Side-chain swaps in a minibinder against a MATH domain-containing protein

The target is a MATH domain-containing protein from Euteleostomi.

Target sequence: NPGPGFYTGKPGYKLCLRLHIQLPNSQRCANFISLFVHTMQGEYDSHLPWPFQGTIRLSILDQSEGLARQNHEEVMEAKPELLAFQRPTIHRNPKGFGYVTFMHLQALKQRTYVKDDTLLVRCEVVTRKILTNVRTDLLN

Starting binder sequence: EEEEEEEGNRIIIRDPNGRERVELDDDDDDDDEGSVSIELEPAVLRKRTIKPDPDDPDDEELVVVEYVFPVNLSKILPLR

Here is the predicted structure of the unmutated complex.
């Protein structure tokens, strides 16, 4: 289970993250963290433009203090031609978009990415503002 | 310019600097014993708007949301 999901706004898209830790014996891509974004059926979908358009920044936070702090992050633009960004017809889009090799596990030993056995993943989503006052009288 | 490549049931998008983003099905990793799936529950929400540049007629108001997802590694990853 990837978790309950989150909204990009009210109104906004519903998204979720899927994170995998690929251990050394993984057949997929050993020794990496994989990280993907999925669209989910959301409360506002009929009022949103589809495919999803937005910018997604995924990060693993450097939990150190001071000026040398540096997060591990990647920025991706949604690709409207991909099925991953279409309006899902089931609860969660089975197609995800992201990184198989987001971060090498050895890199987690550097800086303070892990603090108190805890890693912090951050997801920043930038979308165009959706007007909440879309009027039914616009049908006229 | 970005390059798009199909490889099996994946679509790979490669940046000019060589970083790869991949579209794939979420059920492909269910059989991999070395792959640990982690539920991510958001802990912090921050929301702000970016006002359009009044000098740019094509600029639009943007909404930025940030979510942070704590992941406990003590039972998953031996980082010793």
């Amino acid at each position: 289970n990837p978790g309950p999901g989150f909204y990009t706004g009210k109104p906004g898209y519903k998204l979720c993250l899927r994170l995998h830790i690929q251990l050394p014996n993984s057949q997929r891509c050993a020794n990496f963290i994989s990280l993907f974004v999925h669209t989910m059926q959301g409360e506002y979908d009929s009022h949103l433009p589809w495919p999803f358009q937005g910018t997604i920044r995924l990060s693993i936070l450097d939990q150190s203090e001071g000026l040398a702090r540096q997060n591990h992050e990647e920025v991706m633009e949604a690709k409207p031609e991909l099925l991953a960004f279409q309006r899902p017809t089931i609860h969660r889009n089975p197609k995800g978009f992201g990184y198989v090799t987001f971060m090498h596990l050895q890199a987690l030993k550097q800086r303070t990415y892990v603090k108190d056995d805890t890693l912090l993943v951050r997801c920043e989503v930038v979308t165009r503002k959706i007007l909440t006052n879309v009027r039914t009288d616009l049908l006229n | 310019e970005e390059e798009e490549e199909e490889e099996g049931n994946r679509i790979i998008i490669r940046d000019p600097n060589g970083r790869e983003r991949v579209e794939l099905d979420d059920d492909d990793d269910d059989d991999d014993e070395g792959s640990v799936s982690i539920e991510l529950e958001p802990a912090v929400l921050r929301k702000r708007t970016i006002k359009p540049d009044p000098d740019d007629p094509d600029d639009e108001e943007l909404v930025v949301v940030e979510y942070v997802f704590p992941v406990n590694l003590s039972k998953i990853l031996p980082l010793r």

All structures and binding effects described here are computed predictions, not laboratory measurements.

Trial 1. With R19Y, D32G, L40I and L62K, predicted binding comes out weaker than for the starting design, which remains the working design. Binder Y19 still packs against target E74 but loses arginine's salt bridge to it. Glycine at 32 releases the target's S26–R28 loop, and isoleucine at 40 loses target L17. Lysine at 62 keeps leucine's contacts. Any of the losses could contribute.

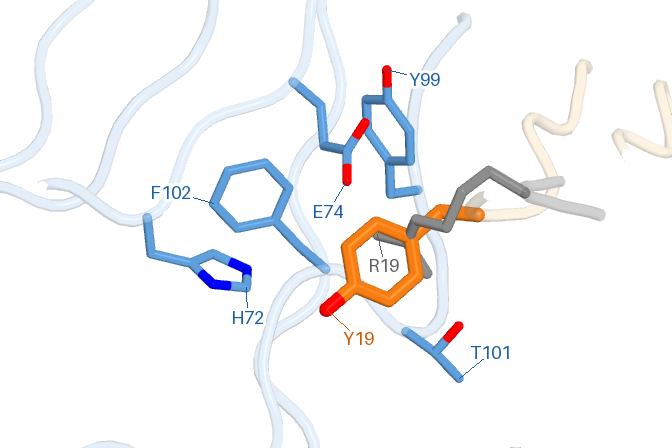
R19Y near target E74, Y99 and T101, with the old side chain gray, the new one orange and target residues blue. Only one of the repeated predictions is pictured each time, with dashes for its possible hydrogen bonds; a bond that most other predictions lack is treated as absent in the text.

Trial 2. Think of S35N as a neutral swap for predicted binding. Serine hydrogen-bonds to target Q22, whereas asparagine bonds to target H20, which binder S37 lets go. One polar arrangement seems to replace another, and S35 stays.

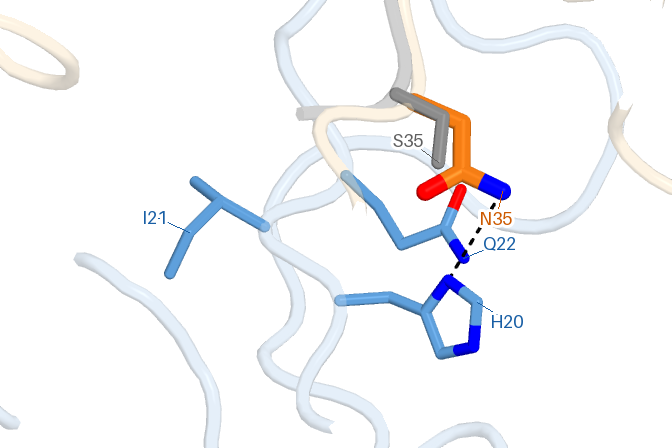
S35N beside target H20, I21 and Q22.

Trial 3. What happens to modelled binding with I13V is that it stays put. Valine is a carbon smaller but still reaches target F97, so the extra bulk appears unnecessary. The working design keeps I13.

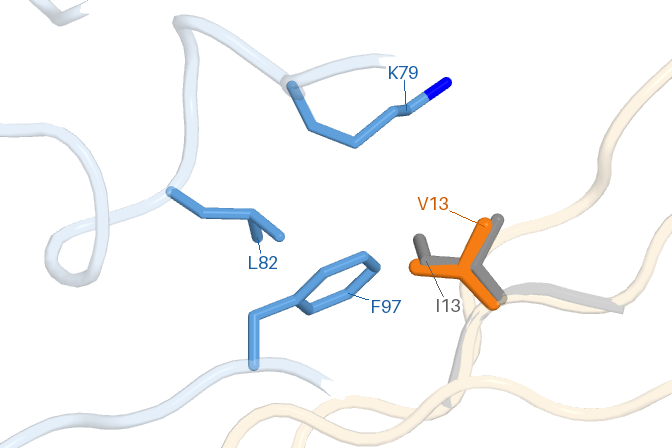
I13V with target K79, L82 and F97.

Trial 4. With R80A, computed binding comes out about equal to the working design's. Neither side chain holds a lasting contact with the target from this last position in the binder. The swap is not kept.

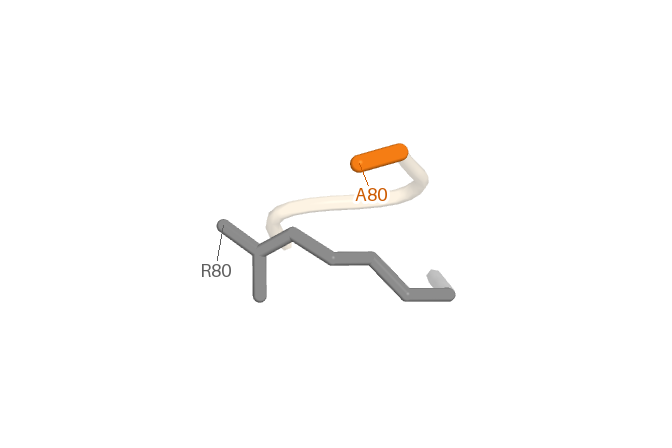
R80A, with the old binder overlaid on the new pose and no target residue near enough to draw.

Trial 5. Think of R19N, V22T, E23D and L40V as a downgrade to predicted binding. Asparagine at 19 trades the salt bridge with target E74 for a hydrogen bond. Threonine at 22 loses packing on target V100, and valine at 40 loses target L19. The shorter aspartate at 23 no longer reaches target L82, L83 or A84. Reduced packing is a plausible shared cause, and the set is dropped.

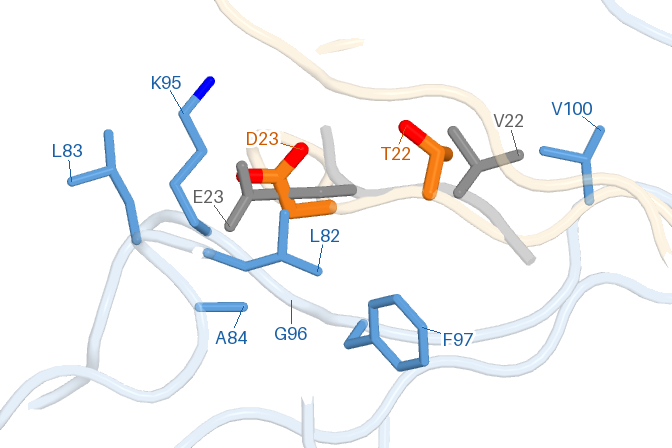
E23D and V22T near target L82, L83, A84, K95 and V100.

Trial 6. With N9A, I13L, R19E and L24V, modelled binding holds about level. Binder position 9 only grazes the target either way, while leucine at 13 and valine at 24 preserve contact with target F97 and F36, respectively. Glutamate at 19 puts a like charge beside target E74 but adds packing on target Y99. Either the salt bridge is dispensable or other changes offset its loss. Nothing is carried forward.

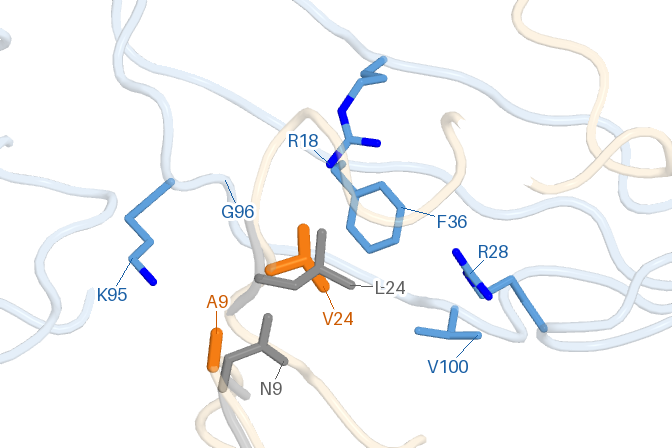
L24V and N9A with target F36, K95 and G96.

Trial 7. With E66Q, predicted binding comes out about the same. Glutamine replaces a like-charge encounter with target E124 by a hydrogen bond, but stops packing on target R122. These effects may cancel, and E66 stays.

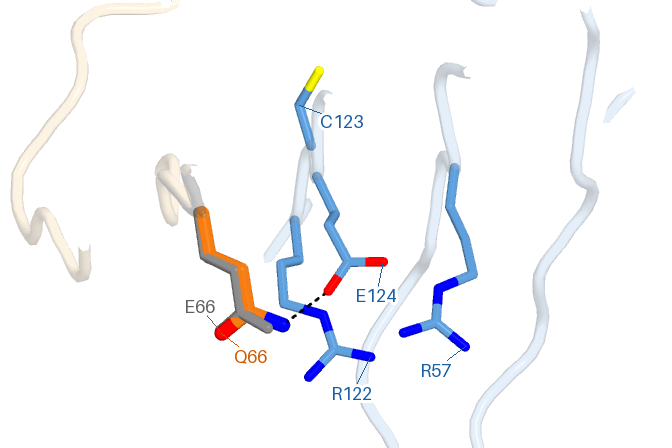
E66Q near target R122 and E124.

Trial 8. Think of D26T as an upgrade to predicted binding. In the binder's first helix, aspartate makes a salt bridge to target R92 and a backbone bond to target P94. Threonine gives these up, hydrogen-bonds to target R18 and H38, and packs on target F36, while binder D27 pairs with target R18. A hydroxyl alongside a methyl group probably suits this partly polar, partly aromatic patch. D26T enters the working design.

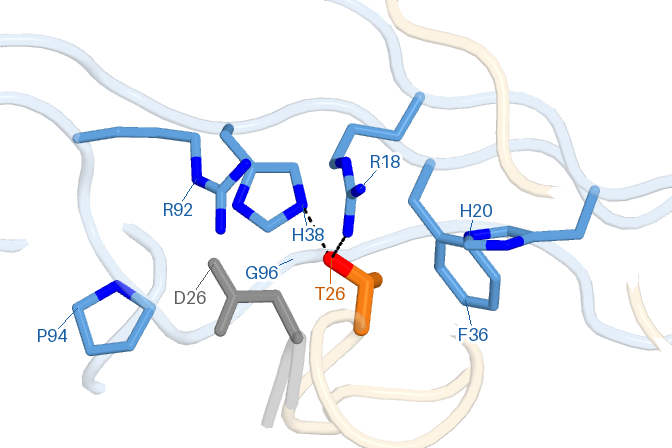
D26T among target R18, F36, H38, R92 and P94.

Trial 9. What happens to computed binding with R21I, L24I, D29L and Y67R is that it goes down. Isoleucine at 21 keeps arginine's packing partners, but isoleucine at 24 loses target R28. Leucine at 29 exchanges polar bonds to target H20, Q22 and R28 for packing that includes target F36. Arginine at 67 loses a hydrogen bond to the backbone of target Y7. No single swap can be blamed, and all are set aside.

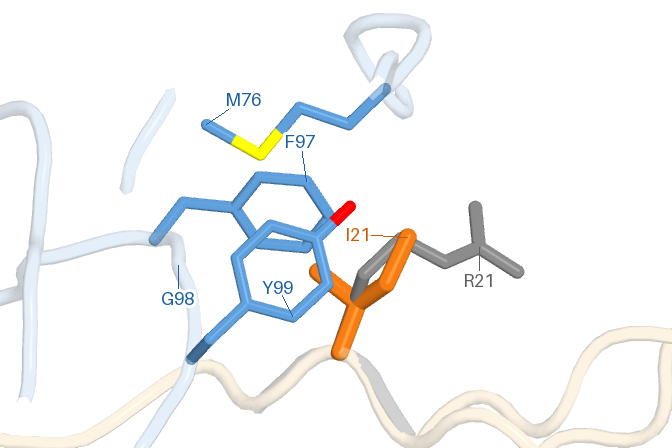
R21I against target M76, F97 and Y99.

Trial 10. With T26D, R48Q, S74K and I76L, predicted binding comes out weaker than for the working design. Aspartate at 26 loses target F36 and H38, undoing the earlier swap, which probably explains part of the decline. Glutamine at 48 loses a salt bridge to target E124, and leucine at 76 only brushes target I21. Lysine at 74 gains a salt bridge to target D117, but the set is discarded.

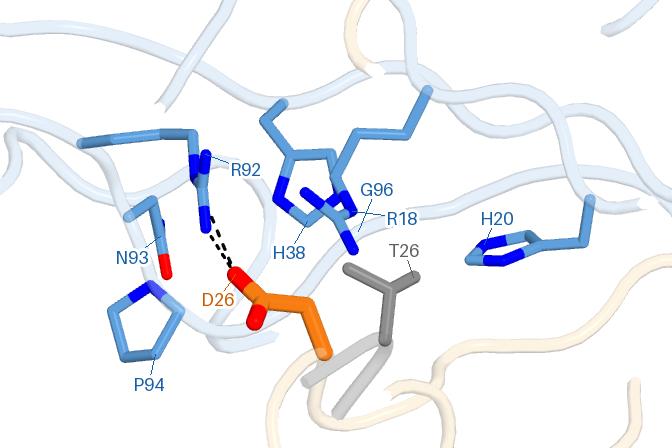
T26D with target R18, H38, R92 and P94.

Trial 11. Think of Y67Q as neutral for modelled binding. Glutamine loses the hydrogen bond to target Y7 but retains packing on target F6 and backbone pairing with target C123. This strand position apparently does not need a ring. The working design is unchanged.

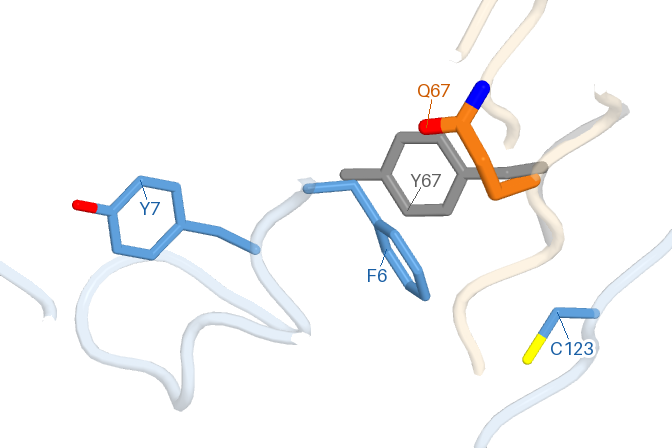
Y67Q beside target F6, Y7 and C123.

Trial 12. With D25P, predicted binding goes down. Aspartate packs on target P94, which proline hardly reaches, and binder T26 loses its backbone bond to target R18. Proline restricts the backbone and lacks an amide hydrogen, so it may distort the junction between strand and helix. D25 stays.

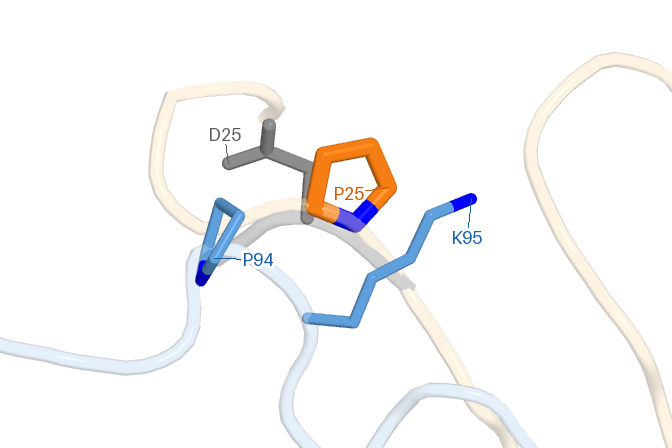
D25P near target P94 and K95.

Trial 13. With E60D, computed binding comes out about equal. Both acids pack against target R128 and form a salt bridge with it, suggesting that this binder loop can accommodate either length. E60 is retained.

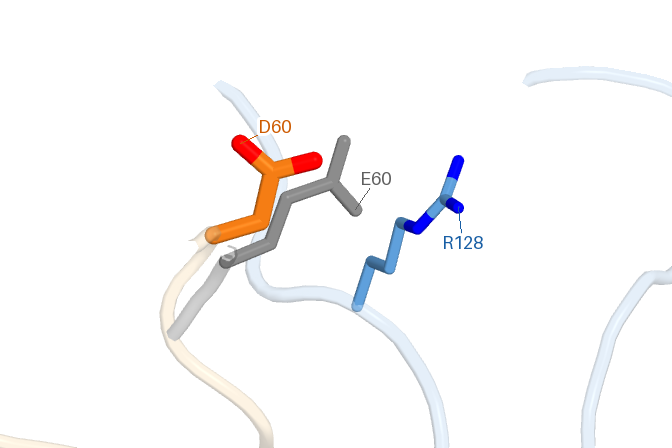
E60D beside target R128.

Trial 14. Think of R21V, L24N, D25V and V64L as a large downgrade to predicted binding. Valine at 21 loses target M76, and valine at 25 is left only skimming target P94. Asparagine at 24 keeps its backbone bond to target G96 but stops packing on target F36 and R28. Leucine at 64 loses target E124. Stripping packing from several positions along the binder's third strand is a likely cause, though no swap is isolated. None is kept.

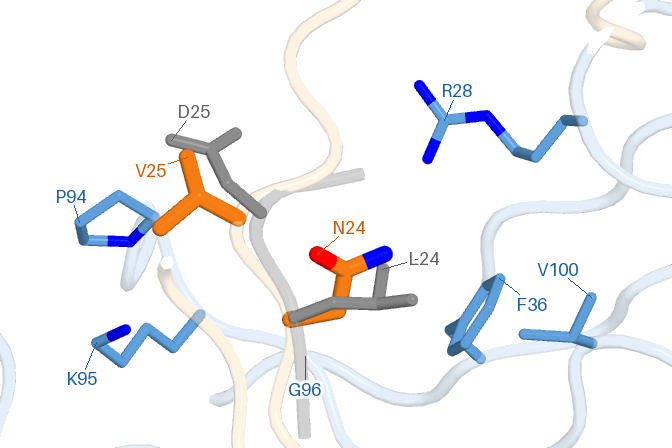
L24N and D25V with target R28, F36, P94 and G96.

Trial 15. What happens to modelled binding with E23Q is that it stays put. Glutamine reproduces glutamate's packing on target L82, A84 and K95 and its hydrogen bonding to the backbone of target L83 and A84. Since the shorter aspartate lost most of these contacts, reach seems to matter more than charge. E23 remains.

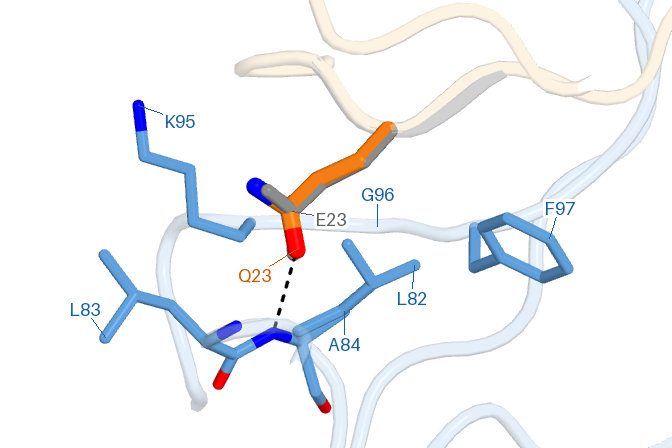
E23Q with target L82, L83, A84 and K95.

Trial 16. With D29L, E39D, Y67Q and V68E, predicted binding comes out stronger than for the working design. Leucine at 29 gives up polar bonds and packs on target H20 and F36. Aspartate at 39 keeps the salt bridges to target R18 and R92 with less packing. Glutamate at 68 keeps target L120 and adds packing on target R122, whose charge may suit it. Y67Q was neutral alone and D29L appeared in a losing set, so the source of the gain is unresolved. All four join the working design.

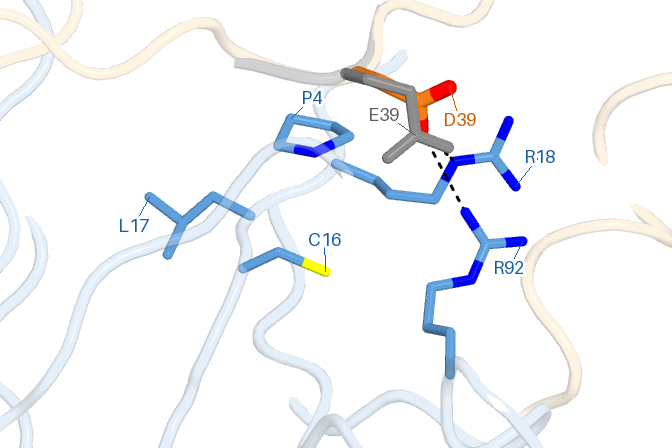
E39D near target P4, R18 and R92.

Trial 17. Think of R21T as a neutral swap for computed binding. Threonine packs on target M76, F97 and Y99 just as arginine does, so a long, charged side chain appears optional here. R21 stays.

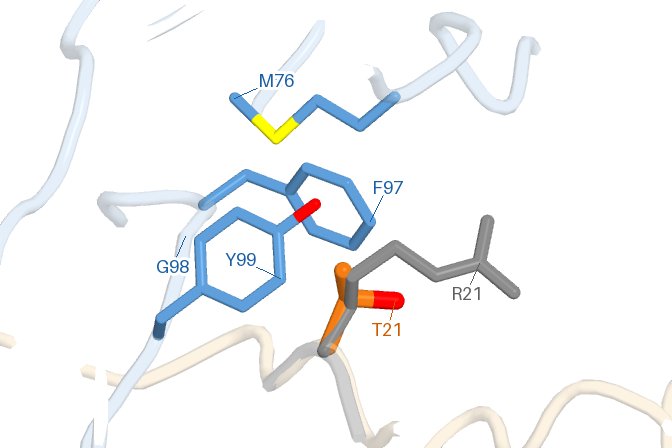
R21T against target M76, F97 and Y99.

The best design is the one from trial 16, carrying D26T, D29L, E39D, Y67Q and V68E. It is predicted to bind far better than the start, with a confidently modelled interface.

Final binder sequence: EEEEEEEGNRIIIRDPNGRERVELDTDDLDDDEGSVSIDLEPAVLRKRTIKPDPDDPDDEELVVVEQEFPVNLSKILPLR

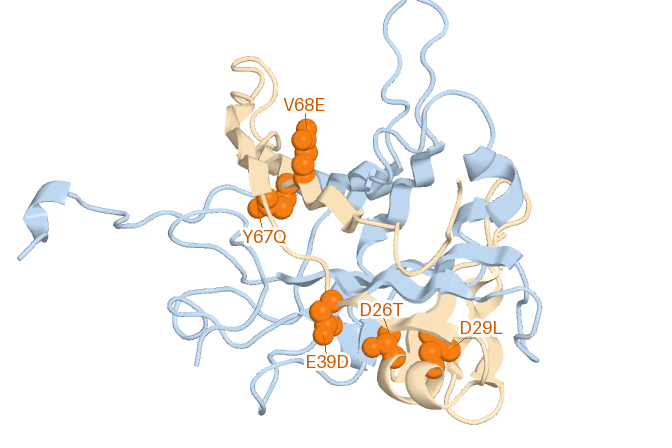
The final complex, with the target pale blue, the binder pale orange and side chains that differ from the start as orange spheres.

The predictions favor a binder that pairs its backbone with the target along three stretches: binder 22–24 with target G96–G98, binder 34–40 with target L17–L23, and binder 61–73 with target D117–K129. Nonpolar side chains at binder 13, 22, 24 and 40 cover target F97, V100, F36 and L17/L19, respectively.

The clearest preference is threonine over aspartate at binder 26, against target F36 and H38. Position 23 seems to want the reach of glutamate or glutamine. Leucine at 29 and acids at 39 and 68, near target arginines, are supported only as part of a group. Positions 21, 35, 60, 66, 67 and 80 tolerate the single swaps tried.

The predictions argue against proline at binder 25 and, less certainly, against combinations that shorten or make polar the packing side chains at 21–24. A new salt bridge or hydrogen bond is not enough in itself to raise predicted binding.